Side-chain replacements in a minibinder for a Helicobacter polysaccharide deacetylase

Target, Helicobacter polysaccharide deacetylase: MFFGNIGEIDLENPSSYQKIFLTFDIDWASDEVLEYCIDIIEKANVKATWFVTHETPLLERLRANPNFELGIHPNFNPLLEGDFTYGKNYKEVLKHFLNIVPEAKSMRSHCLGISSRILQEAKNLGITHESNICIPAMAAGGGGYFEALY

Starting binder, 86 residues: REEVAVIVRIDGIYVVEIFLGDDDDDRIQIKMSVYVDRDALDALQDIFRAFRDDDRYELVKETPGYFDDDDDDDRRVWRLVLRRRR

Computed backbone of the complex, before any changes:
Amino acid sequence: MFFGNIGEIDLENPSSYQKIFLTFDIDWASDEVLEYCIDIIEKANVKATWFVTHETPLLERLRANPNFELGIHPNFNPLLEGDFTYGKNYKEVLKHFLNIVPEAKSMRSHCLGISSRILQEAKNLGITHESNICIPAMAAGGGGYFEALY
Amino acid sequence: REEVAVIVRIDGIYVVEIFLGDDDDDRIQIKMSVYVDRDALDALQDIFRAFRDDDRYELVKETPGYFDDDDDDDRRVWRLVLRRRR
């Protein structure tokens, strides 16, 4: 079984998604926790996607590894409470995280908050893949799904 | 207004979600769908073993999943919670 990165998924090509996608939500973790995870996955020598939340020197270590994809992990939930820590609207929040990882083409929203407006803004800013993981509570056969932004 | 909203159930896609610093700052939570084929499960077990065997973290909780269970799919998610050793 092969490992893949979220940004490699092409819905028109089944071989691109018949893989294991190892993904990390960094969630503002300390460098100590993040370094532990990087150590483990680098030793395993497999592809992984890292959804970034903040600046850390460890981003350069992640960027240096050709197995690793960096995505963004935007948090839109503060907006629901009038908290503008990451920006005053969806576009500014997305730009906040894209300023940290300007190369990102994949995203996963923190706490899986997503909407058609968020997806449209993300597409306008260059995001092509969105990975909201649906563990099928009601589906037989299992598996996940994702949305590719075009 | 709606550009692309394709919701696709895709057999053979296996996404592993690893959350750092969630709810408890010292913990790592690993969630995996257990309705993967045997080869995918074997490959993921090697990764999970690497997390368990490192002396920096210890396994605090494991909720194993099941393949041929008649019950709700809530038991179809294999969960590991690790905590930093003192």

All structures and outcomes here were computed, and none was confirmed by experiment.

The first variant carried T63I in a binder loop, and its predicted binding was about that of its parent, the starting design. Neither threonine nor isoleucine made steady contact with the target. The pose shifted and new contacts formed, including binder V8 against target L11, but they brought no net benefit, and the parent was kept.

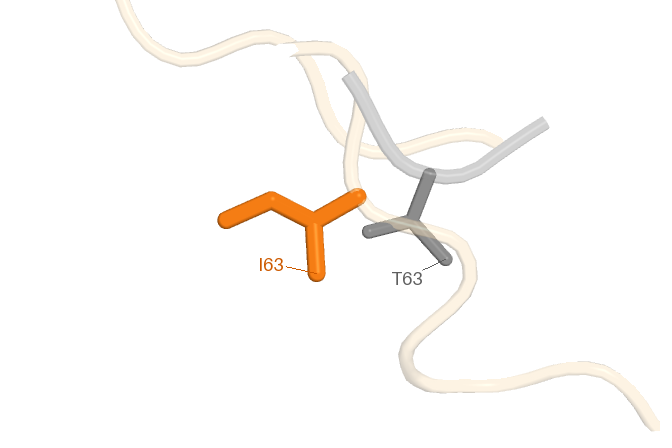
T63I is shown with the old side chain in gray and the new one in orange; target residues, blue in these close-ups, are too distant to be drawn here. These views use one predicted model apiece and draw its polar contacts as dashes; the text counts only contacts that most of the models share.

Comparing E3A/R84H with the parent gave a tie in predicted binding. In a binder loop, alanine gave up the salt bridge from E3 to target K123. On the fourth strand, histidine exchanged the salt bridge to target E32 for a hydrogen bond and still lay against that residue. Neither charge pair seemed essential, and neither replacement was retained.

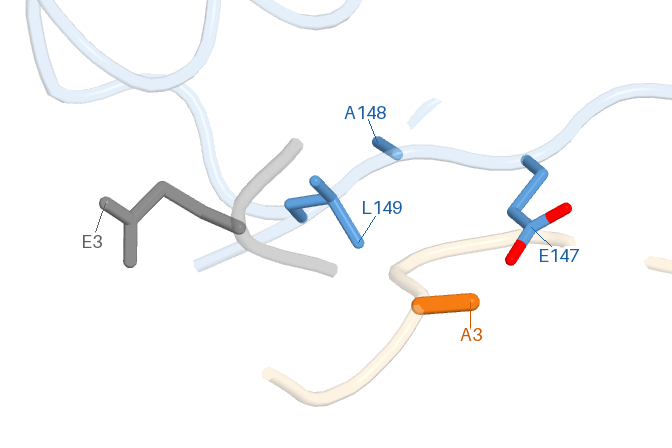
E3A near target E147, A148 and L149, with the old binder laid onto the new pose.

With V4I/D23L, predicted binding improved. Binder V4, in a loop, had only grazed target L119, whereas isoleucine rested against target L119, I127, T128, E130 and L149. Position 23, on the first strand, had no steady contact as either residue. As the pose shifted, binder D22 gained hydrogen bonds to target S30, while binder L20 lost its backbone hydrogen bond to target D25. The larger nonpolar side chain at position 4 plausibly filled the surface better, although the two replacements were never tested apart. This variant became the parent.

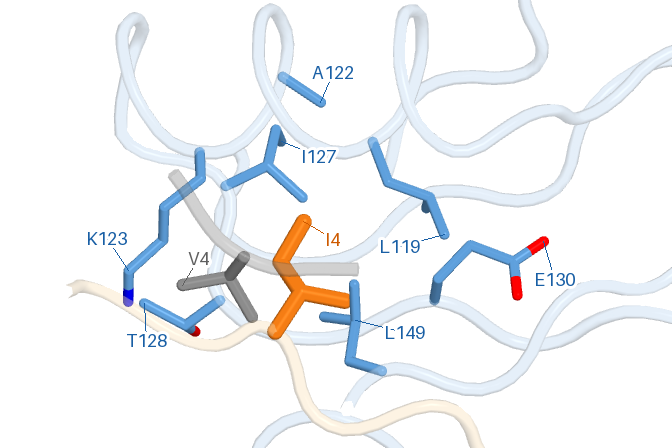
V4I among target L119, I127, T128, E130 and L149, with the old binder laid onto the new pose.

The next model contained E2I/L20W, which appeared to weaken binding. On the binder's first strand, L20 had fitted among target F24, I26, A29, V33, L34 and C37; tryptophan reached only V33 and C37. The loop residue at position 2 lost a marginal contact with target K123, and the pose shifted. The rigid indole ring may have been too bulky for a site that suited leucine, though E2I could have contributed. The parent was kept.

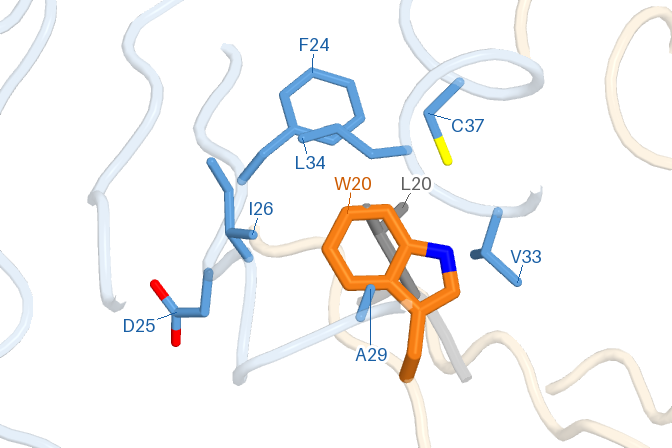
L20W beside target F24, I26, A29, V33, L34 and C37.

Set against the parent, V8G had the advantage in predicted binding. This binder loop residue had only brushed target N132 and I133, and glycine brushed N132 alone. Binder Y14 also lost contact with target M1 and I20, so the contacts did not explain the gain. Glycine permits backbone angles that valine disfavors and may have let the loop settle more easily. V8G was carried forward.

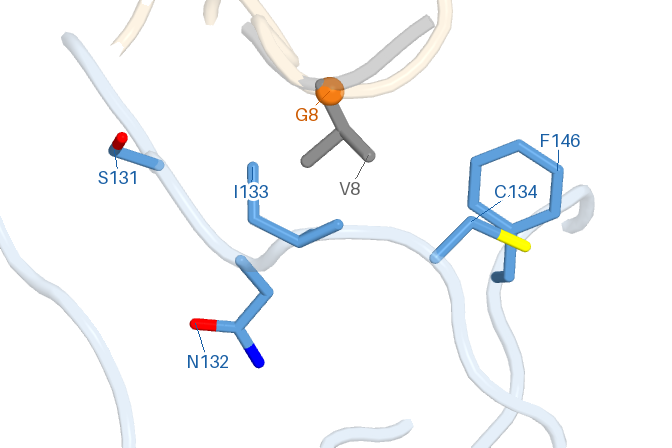
V8G near target S131, N132, I133, C134 and F146.

Predicted binding held steady with R9S. Neither residue at this binder loop position engaged the target consistently, so the long, charged side chain had apparently contributed little. The parent kept its arginine.

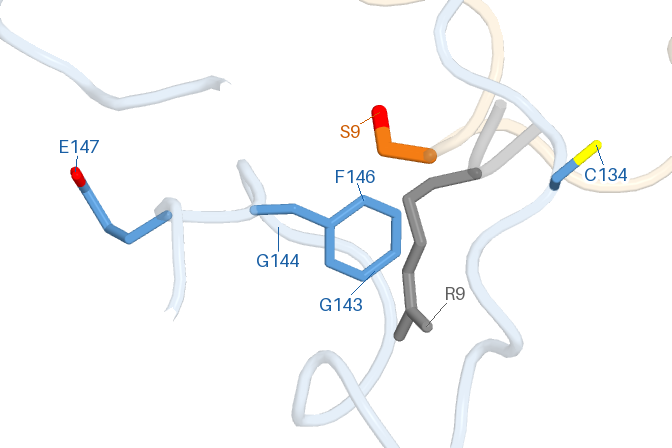
R9S near target C134, F146 and E147.

When I7N/R56L was modeled, it appeared to impair binding. Binder I7 had lain against target I9 and S131 and formed a backbone hydrogen bond with target E130. Binder R56 had rested on target Y36 and formed a salt bridge with target D39. Both loop positions lost all steady contact, the pose shifted, and binder I4 left target A122, K123 and I127. Polar asparagine probably suited the site beside I9 poorly, and leucine could not pair with a carboxylate, but their effects could not be separated. The variant was dropped.

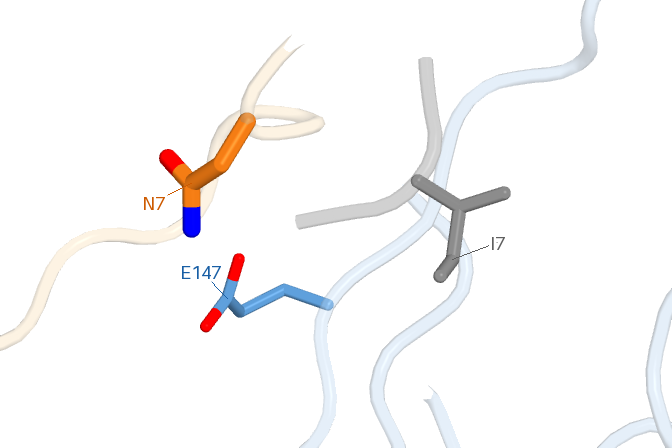
I7N near target E147, with the old binder laid onto the new pose.

Between Y14N and the parent, the prediction favored the variant. On the binder's first strand, both residues made the same backbone hydrogen bond with target F21, and the tyrosine ring had no steady contact in this parent. Elsewhere, binder I7 gained target I6 and binder L20 gained target V33, while binder I13 lost target Y17. Removing an idle ring may have let the neighbors adjust, but these mixed changes offered no clear explanation. This variant became the parent.

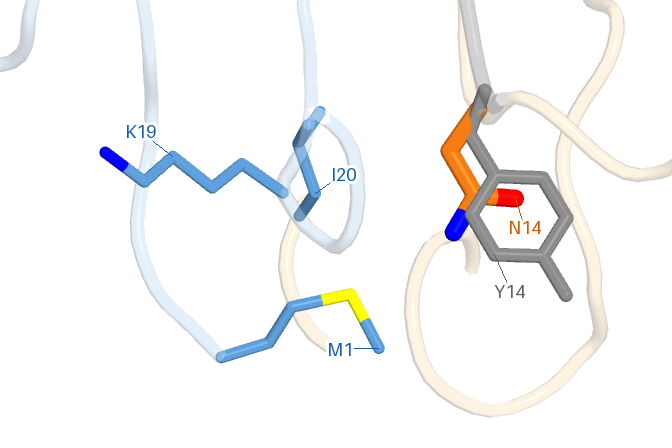
Y14N near target M1, K19 and I20.

For I7V/T63I, predicted binding was essentially unchanged. In the binder loop, valine kept the contacts with target I6 and I9 and the backbone hydrogen bond to target E130, although it no longer reached target S131. Position 63 again stayed clear of the target. A smaller branched nonpolar residue seemed adequate at position 7, but the parent was kept.

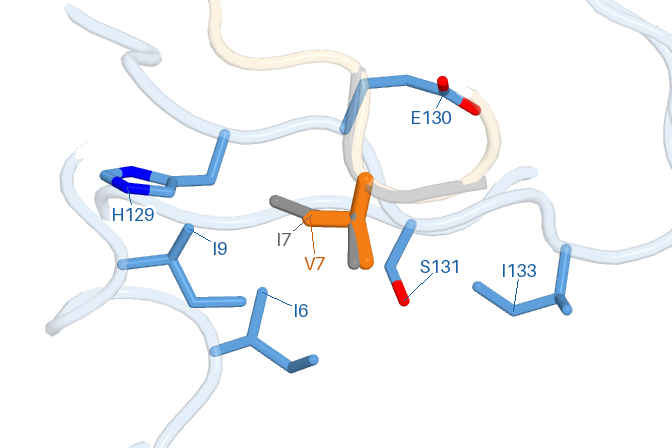
I7V beside target I6, I9, E130 and S131.

Modeling I30K/L82M indicated much weaker binding. Binder I30 and L82, on the second and fourth strands, had both pressed against target Y36. Lysine made no steady contact, and methionine scarcely reached the tyrosine. The pose changed so that binder I4 left target L119, A122 and K123 for target V33 and Y36. A charge placed among nonpolar side chains may have disrupted the packing around Y36 or the binder's own fold, though neither replacement was tested alone. Both were discarded.

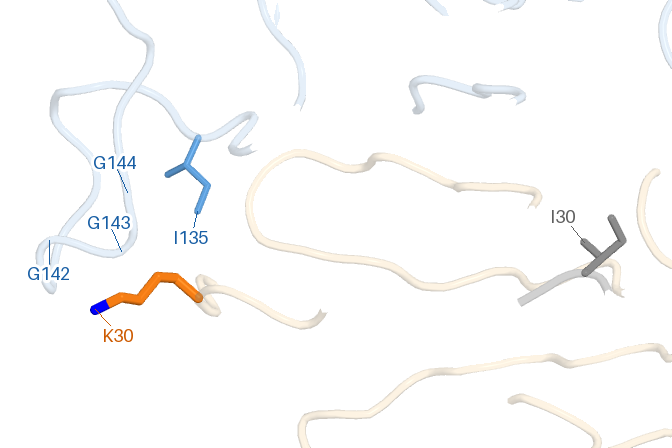
I30K near target I135, G142, G143 and G144, with the old binder laid onto the new pose.

I47V and the parent came out level in predicted binding. From the binder helix, isoleucine had contacted target F3 and A44, while the shorter valine only skimmed target L22, I40, I41 and A44. Binder A50 also lost target I40. This part of the interface apparently tolerated looser packing, and I47 was retained.

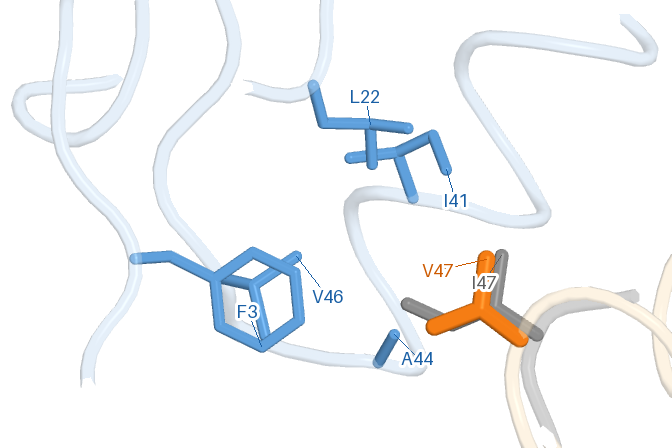
I47V near target F3, L22, I41 and A44.

With I7V alone, predicted binding again held steady. Valine no longer rested against target E130 or S131, but it preserved the backbone hydrogen bond to E130 and the contacts with target I6 and I9. This suggested that nonpolar character mattered more here than the extra carbon of isoleucine. The parent was unchanged.

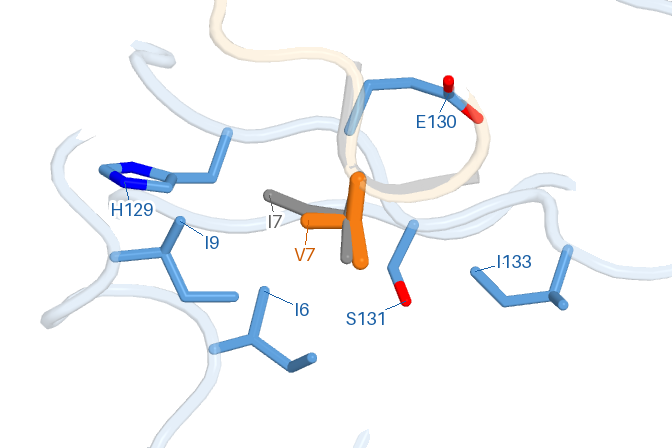
I7V on its own, beside target I6, I9, E130 and S131.

The model of K31F appeared to leave binding unaffected. Although it adjoined I30 on the binder's second strand, position 31 made no steady target contact as either residue. Neighboring side chains in a strand usually point to opposite faces, which may explain why the aromatic ring found no partner. It was not adopted.

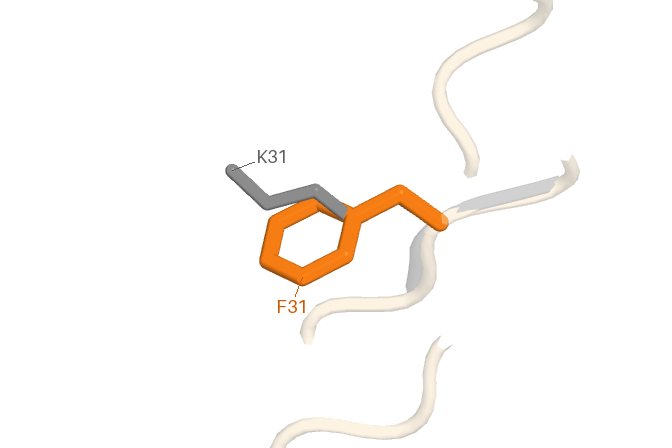
K31F, with no target residue close enough to be drawn.

G21K likewise tied with the parent in predicted binding. Glycine on the binder's first strand had lain just within reach of target A29 and V33, and lysine made no steady contact. Binder L20 lost target F24 at no evident cost. The lysine presumably pointed away from the interface, and glycine was kept.

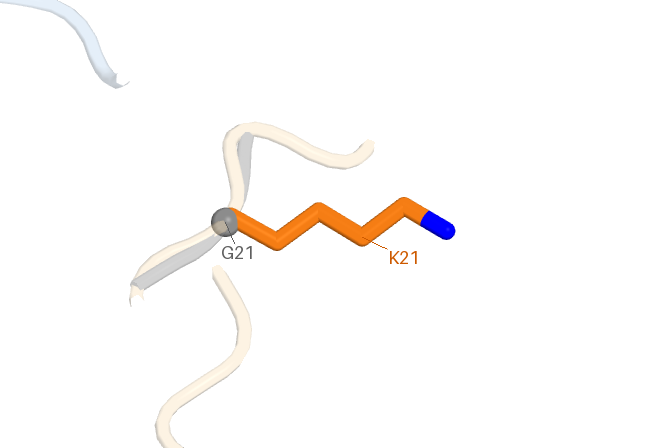
G21K, with no target residue near enough to appear.

Predicted binding stayed about the same with D39E in the binder helix. The longer glutamate turned a glancing contact with target M1 into a firmer one. Packing against the end of the target chain was apparently worth little, and the replacement was not retained.

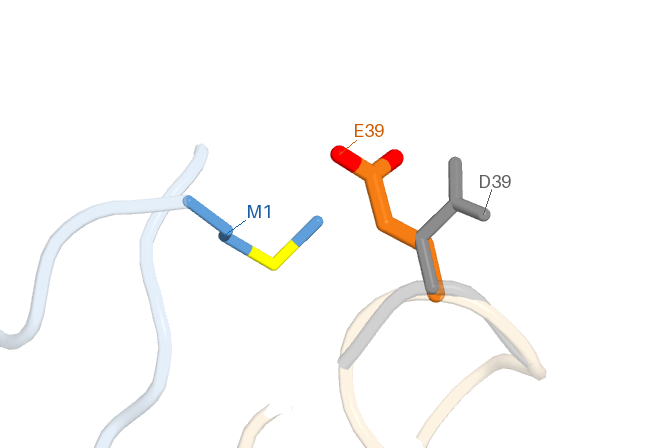
D39E beside target M1.

Next, E2Q/R75E was modeled, and it seemed to make little difference to binding. In the binder's opening loop, position 2 went from grazing target K123 to forming a hydrogen bond with it that involved the backbone. The charge reversal on the fourth strand had no steady target contact before or after. A hydrogen bond in competition with water often yields little, which may have been the case here. The parent was kept.

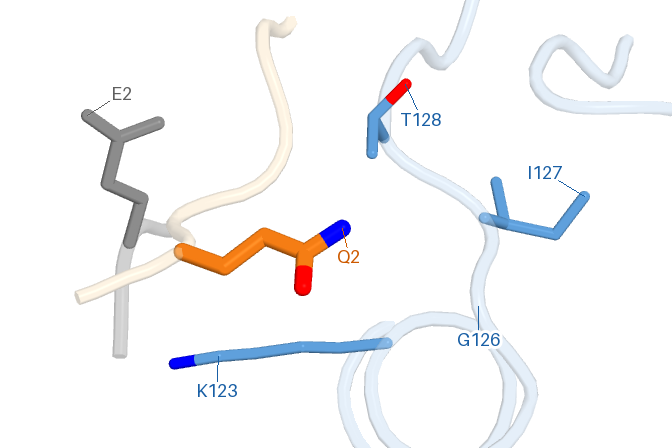
E2Q near target K123, G126, I127 and T128.

Neither R1Q nor the parent had the edge in predicted binding. The binder's first residue made no steady target contact in either form, so its charge seemed dispensable. Binder E17 gained contact with target I133 and moved away from target D25, without net effect. R1 was retained.

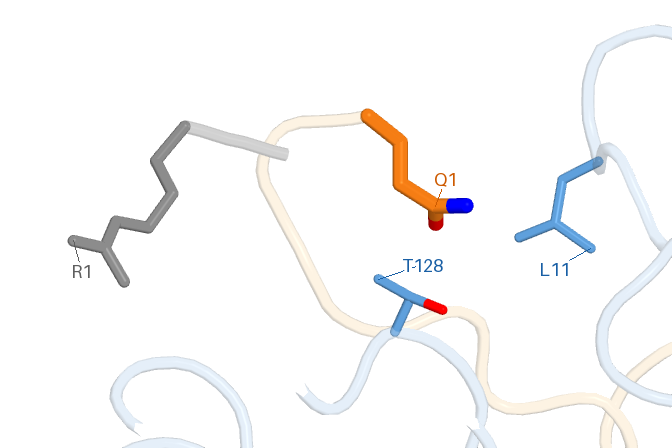
R1Q near target L11 and T128, with the old binder laid onto the new pose.

For L20I, the prediction was again little change in binding. Isoleucine on the binder's first strand kept target I26, A29, V33, L34 and C37, but lost target F24 and the backbone hydrogen bond to target D25. Together with the tryptophan variant, this suggested a site that accepted aliphatic side chains of about leucine's size. Leucine was kept.

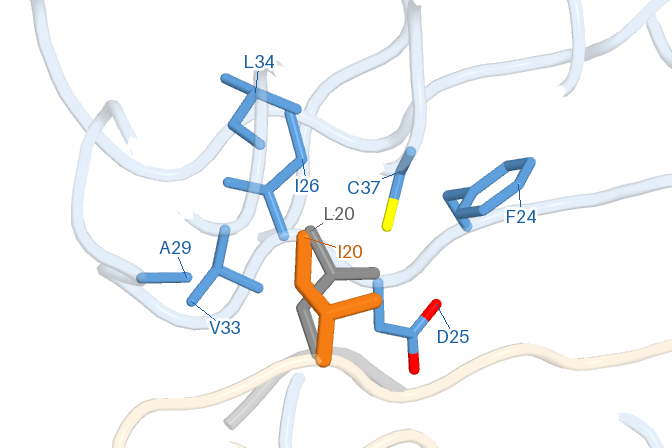
L20I among target F24, D25, I26, A29, V33, L34 and C37.

The model of E17R/R52E also appeared to leave binding as it was. On the binder's first strand, E17 had formed a salt bridge with target R108 while lying near the like charge of target D25. Arginine reversed this arrangement, pairing with target D25 and E147 and hydrogen bonding to the backbone of target I133, but sitting close to R108. Position 52, in the helix, lost a faint contact with target Y36. Attraction and repulsion probably offset each other with either charge at position 17, and the parent was kept.

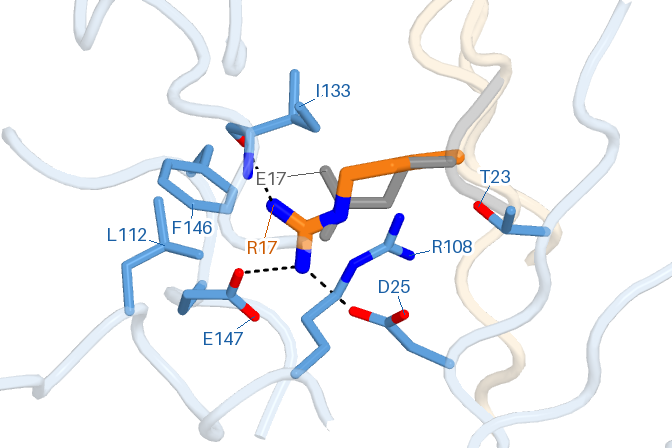
E17R near target D25, R108, I133 and E147.

The best design overall carried V4I/V8G/Y14N/D23L. It was predicted to bind far better than the starting design, and its interface was modeled with confidence.

Final binder: REEIAVIGRIDGINVVEIFLGDLDDDRIQIKMSVYVDRDALDALQDIFRAFRDDDRYELVKETPGYFDDDDDDDRRVWRLVLRRRR

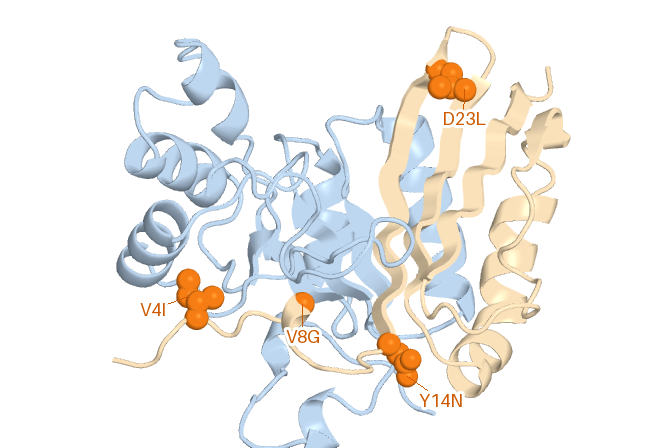
The final complex, with the target in pale blue, the binder in pale orange and the side chains that differ from the start as orange spheres.

For this target, the predictions favored a binder strand paired with the target backbone, through binder N14, V16, I18 and L20 against target F21, T23 and D25, with nonpolar packing around it. Position 20 suited leucine or isoleucine, facing target I26, V33, L34 and C37. In the opening loop, the models favored isoleucine at position 4, against target L119 and I127, and isoleucine or valine at position 7, against target I6 and I9. Glycine was preferred to valine at position 8, and asparagine to tyrosine at position 14. Target Y36 was best left surrounded by binder I28, I30, F51 and L82, with R56 also pairing with target D39.

The changes to avoid, each inferred from a double replacement, were a bulky ring at binder position 20, a polar residue at 7 combined with loss of R56, and above all a charge at 30 combined with replacement of L82. Altering peripheral charges generally did little for predicted binding.